# An antibody Fv against bovine interleukin-3

The surface of bovine interleukin-3 covered by this antibody Fv has two parts: a helical face mixing small and charged side chains, and a neighbouring loop bearing prolines, acidic residues and a phenylalanine.

Target sequence: APQAKGLPVVTSRTPYSMLMKEIMDDLKKITPSPEGSLNSDEKNFLTKESLLQANLKVFMTFATDTFGSDSKIMKNLKEFQPVLPTATPTEDPIFIENKNLGDFRMKLEEYLVIIRNYLKSKNIWFS

Starting Fv: VH: QLQLQESGPGLVKPSETLTLTCTVSGGSIGDLYYAWVWIRQPPGKGLEWIGHINGFGVTYYNPSLKSRVTVSVDTSKNQFSLKLNSVAATDTALYYCARAERRRDGYIVDIWGQGTLVTVSS VL: QSALTQPASVSGSPGQSITISCTGTSSYVRLIDYVSWYQQHPGKAPELMIYKVSTRPSGVSDRFSGSKSGNTASLTISGLQAEDEADYYCSSTIGRTRIVFGGGTKLTVL

This is the structural model for those sequences.
């Protein structure tokens, strides 16, 4: 569909539900962390609207370092970039332990739920 | 082989603004694992953190200096800068730029510039 | 008035072990859990010797070690040598965002 001037750019024709399902399927291939539940500070960092874009960049950086910039998970994460807030963050985004796949999986699974809720609240989620 | 080089005036008059620039070579200032730090040391005294900026553009400042200090980044030149307003004799110090690694519970300063002496005098 | 308190000076003889302390204020939770140590020779920039209380960066002599007990971190230098004569600073972060330094300790080797 054509895009009107001044509206957010929609860069994907794949429904967000399908992008999310594909990312979740890729994450299921990672062994869950036996240490892993998110503490309240970590949940708070993931839920802050002002950090949504910065948090996505953290996940994308981890995905690039681990799976490569051309990986399916990286391409799917990138599709969310244009629809997230562009506000400058006022605090550090989520931290992911270096080379800790279980930590990455756990935090990204929670973040994806938060992104879905955000996009629904803005009436731009489609399935 | 990351290197940091401070540049700026060695002499600044009281009440004026001190501007220093740090040029980063051998690494990207936009690297999300790091922050870029200003630290000073008055002659014969200890180290004082001034402020820093990370790869996300977030700034943090020493509360004692916060009203007078600005740290900024120029990604196109791979540089970051310190601006300190309304300087006085007590701002005379050796000024270091530095890199800090971002960690879960804070920042670890791991690479230092050589420092540049700034004297505030009429 | 620093959040980290160090003795102003310590001294030791060559071959001995010495310890430099860094005590955190009780006002800041976990301040000592993330302590770094820096060595500064006269006229030179500081150099990272220890981070995360006890971890040595590559290239730092194993004569330098770090530990903590209660609200005090310690830097221990064993087999003291003349070149260890320098100023030593502990450092940590308040609230994940504010970098702080102790007041520094001058080590004299006699």
């Amino acid at each position: 569909a054509p895009q009107a001037k001044g509206l957010p750019v929609v860069t994907s024709r794949t429904p967000y539900s399908m992008l999310m399902k594909e990312i979740m399927d890729d994450l299921k291939k990672i062994t869950p962390s036996p240490e892993g539940s998110l503490n309240s500070d970590e949940k708070n960092f993931l839920t802050k609207e002002s950090l949504l874009q910065a948090n996505l960049k953290v996940f994308m950086t981890f995905a690039t370092d681990t799976f490569g910039s051309d990986s399916k998970i990286m391409k799917n994460l990138k599709e969310f970039q244009p629809v997230l807030p562009t506000a400058t963050p006022t605090e550090d985004p989520i931290f992911i332990e270096n080379k800790n796949l279980g930590d990455f999986r756990m935090k990204l699974e929670e973040y994806l739920v938060i992104i879905r809720n955000y996009l629904k609240s803005k009436n731009i989620w489609f399935s | 082989q990351l290197q940091l080089q401070e540049s700026g005036p060695g002499l600044v008059k009281p009440s004026e603004t001190l501007t220093l620039t740090c040029t980063v070579s051998g690494g990207s200032i936009g690297d999300l694992y790091y922050a870029w730090v200003w630290i000073r040391q008055p002659p014969g005294k200890g180290l004082e953190w001034i402020g820093h900026i990370n790869g996300f553009g977030v700034t943090y400042y020493n509360p004692s200096l916060k009203s007078r200090v600005t740290v900024s980044v120029d990604t196109s030149k791979n540089q970051f800068s310190l601006k300190l307003n309304s300087v006085a004799a007590t701002d005379t110090a050796l000024y270091y730029c530095a890199r800090a690694e971002r960690r879960r519970d804070g920042y670890i300063v791991d690479i230092w510039g050589q420092g540049t002496l700034v004297t505030v005098s009429s | 008035q620093s959040a980290l308190t160090q003795p102003a000076s310590v001294s030791g003889s060559p071959g001995q072990s010495i310890t430099i302390s860094c005590t955190g204020t009780s006002s800041y939770v976990r301040l000592i859990d993330y302590v770094s140590w820096y060595q500064q020779h006269p006229g030179k920039a500081p150099e990272l010797m220890i981070y995360k209380v006890s971890t040595r960066p590559s290239g730092v002599s194993d004569r330098f070690s770090g530990s903590k007990s209660g609200n005090t971190a310690s830097l221990t230098i064993s087999g003291l040598q003349a070149e260890d004569e320098a100023d030593y600073y502990c450092s940590s972060t308040i609230g994940r965002t504010r970098i702080v330094f102790g007041g520094g300790t001058k080590l004299t080797v006699l």

All structures and binding outcomes here come from computation rather than experiment. Numbering is sequential along each chain. Binder residues are marked heavy or light; all others belong to the target. Each step modifies the parent, the best design so far.

Initially, heavy Leu32, Tyr33 and Phe56 meet the helix, while heavy Asn54, Tyr60, Arg102 and Tyr107 surround target Asp92 in the loop.

## Between helix and loop

In step 1, heavy p.Phe56Leu + light p.Arg96Phe is predicted to hurt binding slightly. Heavy Leu56 keeps target Ala54 and Pro93 but exchanges target Val58 for Pro89. Light Phe96 gives up a salt bridge to Asp41, and heavy Tyr60 loses a hydrogen bond to Asp92. Either replacement could be responsible, and neither is kept.

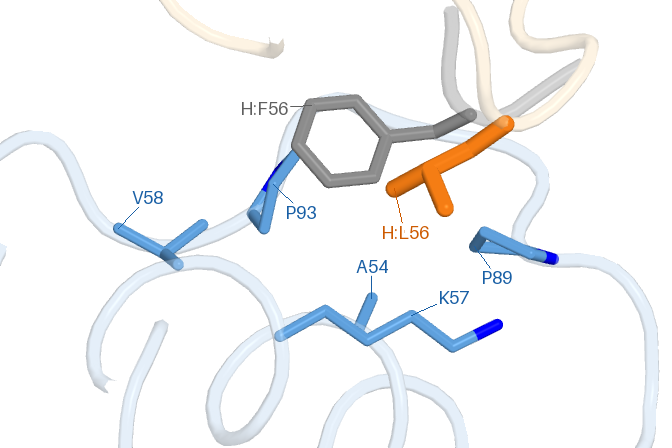
Heavy p.Phe56Leu, with the old side chain gray, the new one orange, and target Ala54, Val58, Pro89 and Pro93 blue. Here and below, any dashes link polar atoms that lie close in one sampled model; a bond that most other predictions lack is treated as absent in the text.

Swapped into the parent in step 2, heavy p.Thr59Ala + heavy p.Arg103Gly + light p.Ile94Val leaves predicted binding about the same. Heavy position 103 only grazes Phe95, and the other two make no lasting contact before or after. New contacts elsewhere, including a salt bridge from heavy Arg104 to target Asp103, bring no evident benefit. The parent stays.

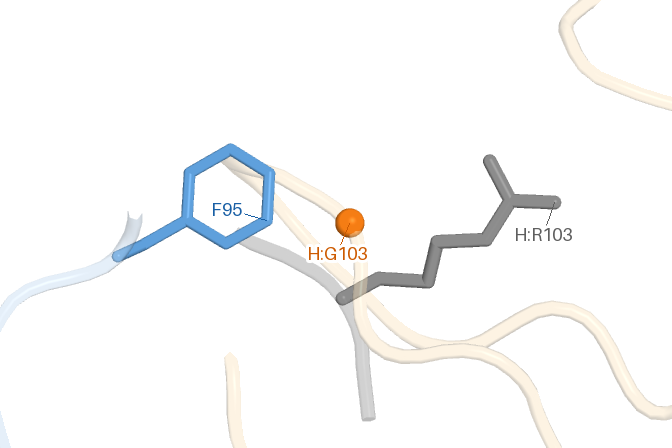
Heavy p.Arg103Gly beside target Phe95.

Step 3, heavy p.Arg102Tyr, seems to hurt modelled binding greatly and is discarded. The arginine forms a salt bridge with Asp92, whereas the tyrosine variant cannot be placed reliably on the target. Lost charge or an ill-fitting ring may be the cause.

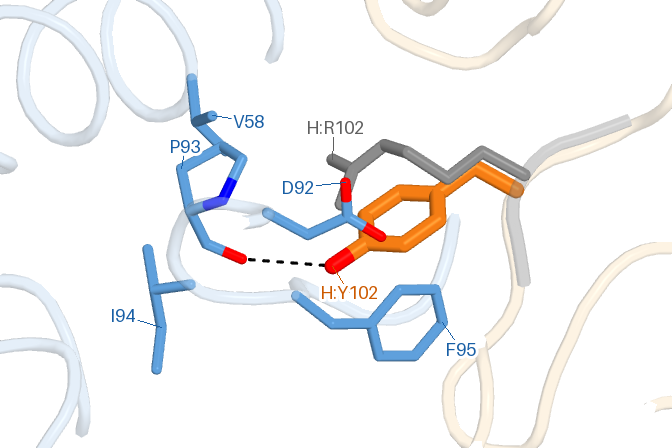
Heavy p.Arg102Tyr with target Asp92, Pro93, Ile94 and Phe95.

In step 4, heavy p.Leu32Asp + p.Val58Ile + p.Tyr60His is predicted to be neutral for binding. Heavy Asp32 replaces packing against Lys57 with a salt bridge and hydrogen-bonds to Thr61. Heavy Ile58 packs as valine does, and heavy His60 keeps a bond to the Asp92 side chain but not its backbone. The salt bridges of heavy Arg102 and light Arg96 disappear, so gains and losses may cancel. The parent is retained.

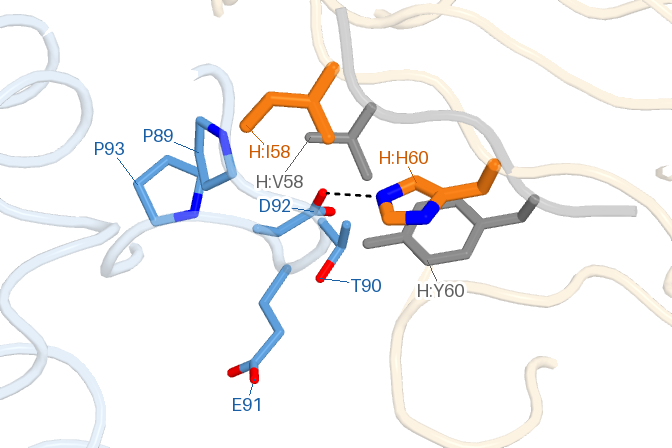
Heavy p.Val58Ile + p.Tyr60His along target Pro89 to Pro93.

Introduced in step 5, heavy p.Phe56Met + p.Val58Arg severely impairs predicted binding and is dropped. In the parent, these side chains lie against target Ala54, Val58, Pro89, Glu91 and Pro93. The variant yields no dependable arrangement, so it is only an inference that flexible or charged side chains suit this patch poorly.

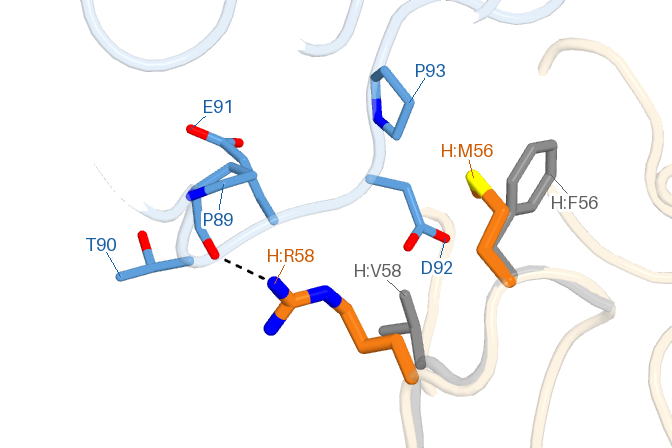
Heavy p.Phe56Met + p.Val58Arg near target Pro89 to Pro93, with the old binder laid onto the new pose.

## The helical face and the rim around target Phe95

Step 6, heavy p.Gly30Thr + p.Leu32Ile + p.Arg103Gly, seems to help computed binding and becomes the parent. Where leucine touches only Lys57, heavy Ile32 also covers target Val58 and Thr61, and heavy Phe56 now reaches Lys57. Heavy Thr30 and Gly103 merely brush the target. A closer fit of the β-branched isoleucine against the helix is plausible, though its effect is not isolated.

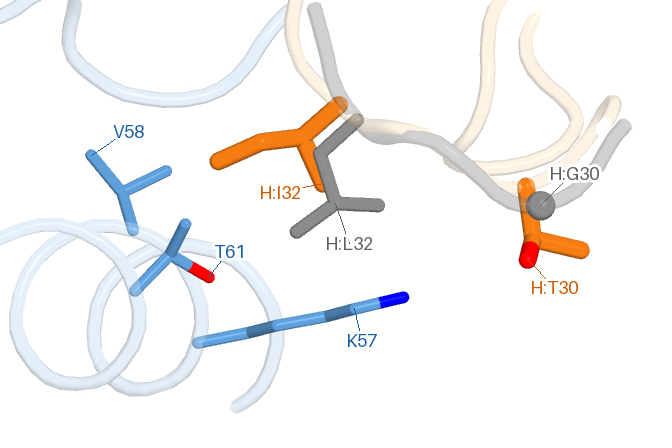
Heavy p.Gly30Thr + p.Leu32Ile with target Lys57, Val58 and Thr61.

In step 7, heavy p.Arg104Lys is expected to be neutral for binding. In this parent, the arginine rests on Phe95 and forms salt bridges with Glu42 and Glu97. Lysine keeps only the packing, suggesting that those bridges add little, as is common for ion pairs exposed to water. It is not carried forward.

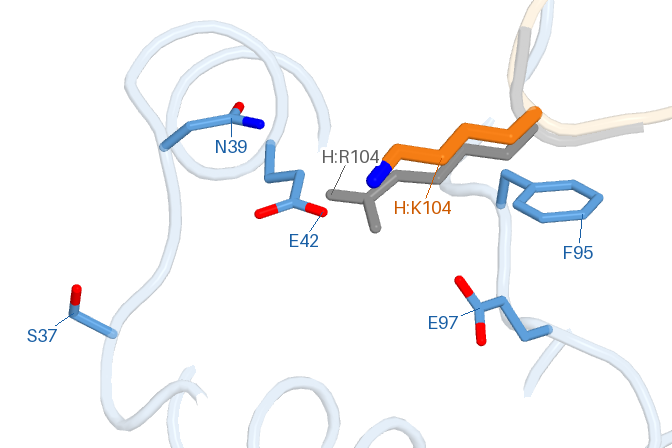
Heavy p.Arg104Lys with target Glu42, Phe95 and Glu97.

Placed in the parent in step 8, heavy p.Arg104Lys + heavy p.Ile108Val + light p.Gly95Asn does not appreciably alter predicted binding. Lysine again keeps Phe95 without the salt bridges, and heavy Arg102 loses its packing against Asp92. The other two positions have no stable target contact in either form. The parent stands.

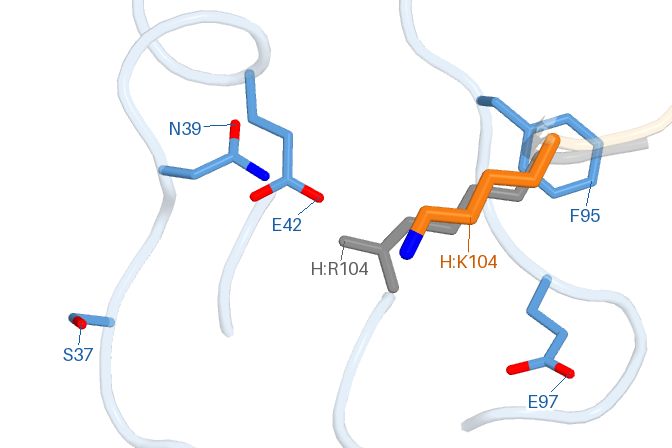
Heavy p.Arg104Lys among target Ser37, Asn39, Glu42, Phe95 and Glu97.

## Around target Asp92 and Asp65

Step 9, heavy p.Val58His + p.Tyr60His + p.Gly103Phe, seems to hurt modelled binding and is set aside. Heavy His58 trades packing for hydrogen bonds to Asp92 and the backbone of Pro89 and Glu91. Heavy His60 loses the tyrosine's hold on Asp92, and heavy Phe103 hardly reaches Phe95. Heavy Tyr33 shifts from Asp65 to the loop, and some helix packing is lost. The new hydrogen bonds apparently fail to compensate.

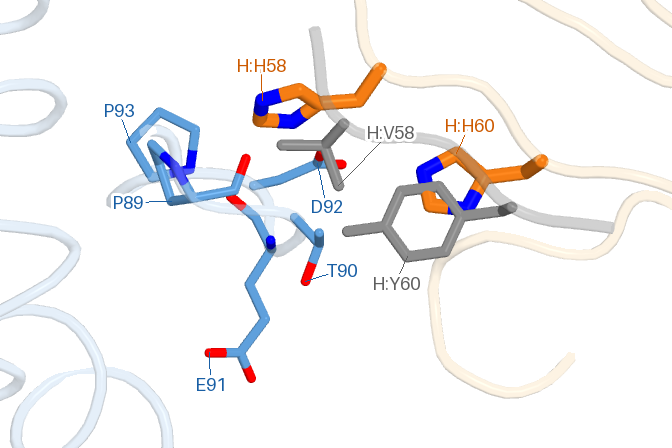
Heavy p.Val58His + p.Tyr60His along target Pro89 to Pro93.

In step 10, heavy p.Tyr33Arg is predicted to help binding slightly and is adopted. Tyrosine lies against Thr61 and hydrogen-bonds to Asp65, whereas arginine has no persistent contact in this model. Heavy Arg102 gains a bond to the Ile94 backbone but loses packing against Asp92, and heavy Phe56 leaves Lys57. These contacts do not clearly explain the gain, though attraction to the acidic surface may contribute.

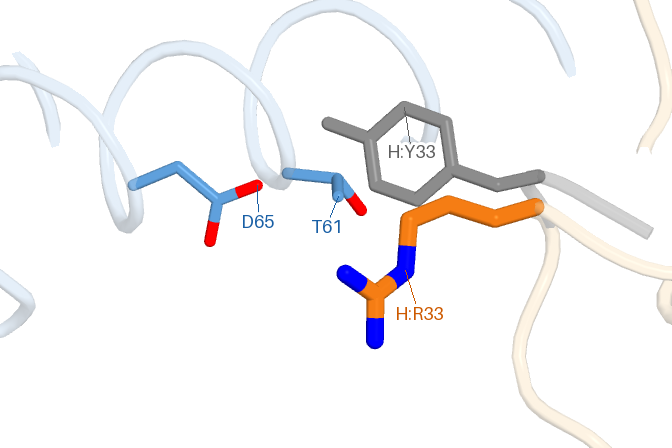
Heavy p.Tyr33Arg with target Thr61 and Asp65.

Swapped into this parent in step 11, heavy p.Thr30Gln + p.Phe56Trp + p.Tyr107His greatly impairs computed binding and is rejected. The shorter heavy His107 loses the hydrogen bond to Asp92. Heavy Trp56 gains Lys57 and Pro89 but leaves target Val58, while heavy Ile32 loses Thr61 and heavy Val58 loses Pro89. Heavy position 30 stays out of steady contact. The missing bond and crowding by the larger ring are both possible causes.

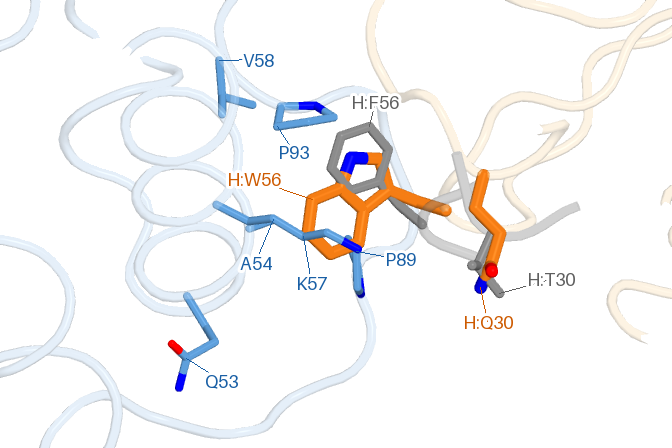
Heavy p.Thr30Gln + p.Phe56Trp with target Ala54, Lys57, Val58, Pro89 and Pro93.

## The flanks of the loop

Step 12, heavy p.Ile32Leu + p.Gly103Arg + p.Arg104Glu, seems to hurt predicted binding badly and is not kept. Heavy Glu104 still lies on Phe95 but brings a negative charge close to Glu42. Heavy Leu32 only skims the helix, losing the packing against target Val58 and Thr61, and heavy Arg103 remains marginal. Repulsion and looser packing may both contribute.

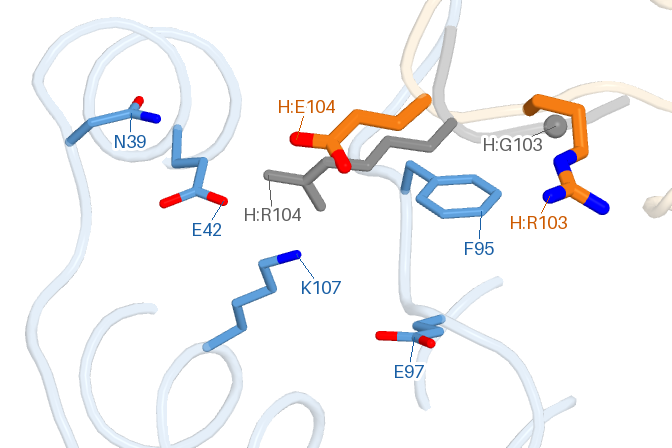
Heavy p.Gly103Arg + p.Arg104Glu with target Glu42, Phe95, Glu97 and Lys107.

In step 13, heavy p.Val58Ile is predicted to be neutral for binding. Both side chains cover Pro89, Thr90 and Glu91, so the extra carbon apparently adds little. A salt bridge appears between light Lys52 and Glu97 without evident benefit, and valine stays.

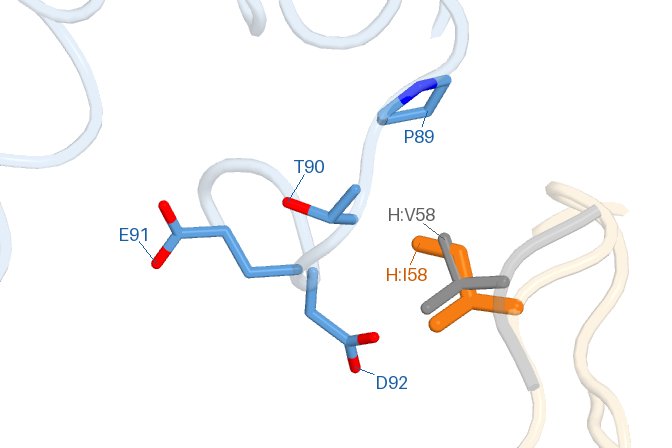
Heavy p.Val58Ile along target Pro89 to Asp92.

Introduced in step 14, heavy p.Arg104Lys + light p.Thr97Ser boosts predicted binding and is adopted. Lysine rests on Phe95 as arginine does, and light position 97 has no stable contact either way, so the contacts leave the gain unexplained. Lysine alone is neutral in an earlier parent; here the serine, the altered background or their combination could matter.

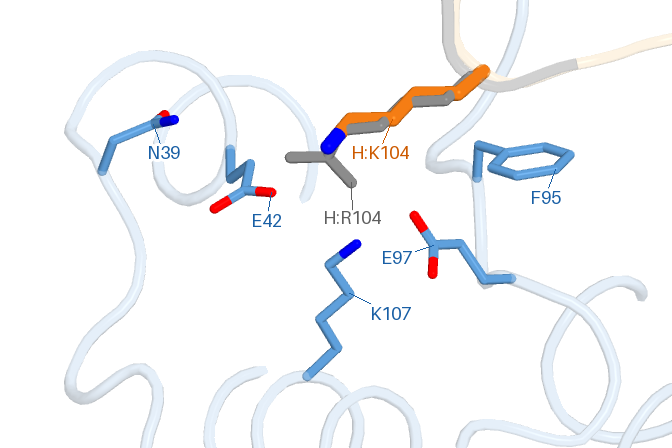
Heavy p.Arg104Lys with target Asn39, Glu42, Phe95, Glu97 and Lys107.

## The whole interface

The best design carries heavy p.Gly30Thr + p.Leu32Ile + p.Tyr33Arg + p.Arg103Gly + p.Arg104Lys, together with light p.Thr97Ser. It is predicted to bind far better than the start, with moderate confidence in the modelled interface.

Final Fv: VH: QLQLQESGPGLVKPSETLTLTCTVSGGSITDIRYAWVWIRQPPGKGLEWIGHINGFGVTYYNPSLKSRVTVSVDTSKNQFSLKLNSVAATDTALYYCARAERGKDGYIVDIWGQGTLVTVSS VL: QSALTQPASVSGSPGQSITISCTGTSSYVRLIDYVSWYQQHPGKAPELMIYKVSTRPSGVSDRFSGSKSGNTASLTISGLQAEDEADYYCSSTIGRSRIVFGGGTKLTVL

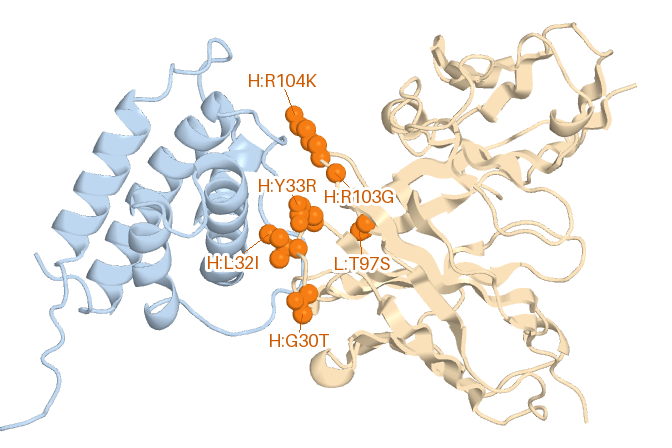
The final complex, with the target pale blue, the binder pale orange and side chains that differ from the start as orange spheres.

The predictions favor a binder that surrounds target Asp92 with hydrogen-bond donors and a positive charge, supplied by heavy Asn54, Tyr60, Tyr107 and Arg102. Beside this cluster they favor nonpolar packing: heavy Ile32 on the helix, heavy Phe56 between helix and loop, and valine or isoleucine at heavy 58. Basic side chains suit the edges, where heavy Arg33 pairs with Asp65 in the final model and heavy Lys104 lies on Phe95.

The predictions argue most directly against tyrosine at heavy 102. From combined replacements only, they also suggest avoiding leucine, methionine or tryptophan at heavy 56, arginine or histidine at heavy 58, histidine at heavy 107, and an acidic side chain at heavy 104.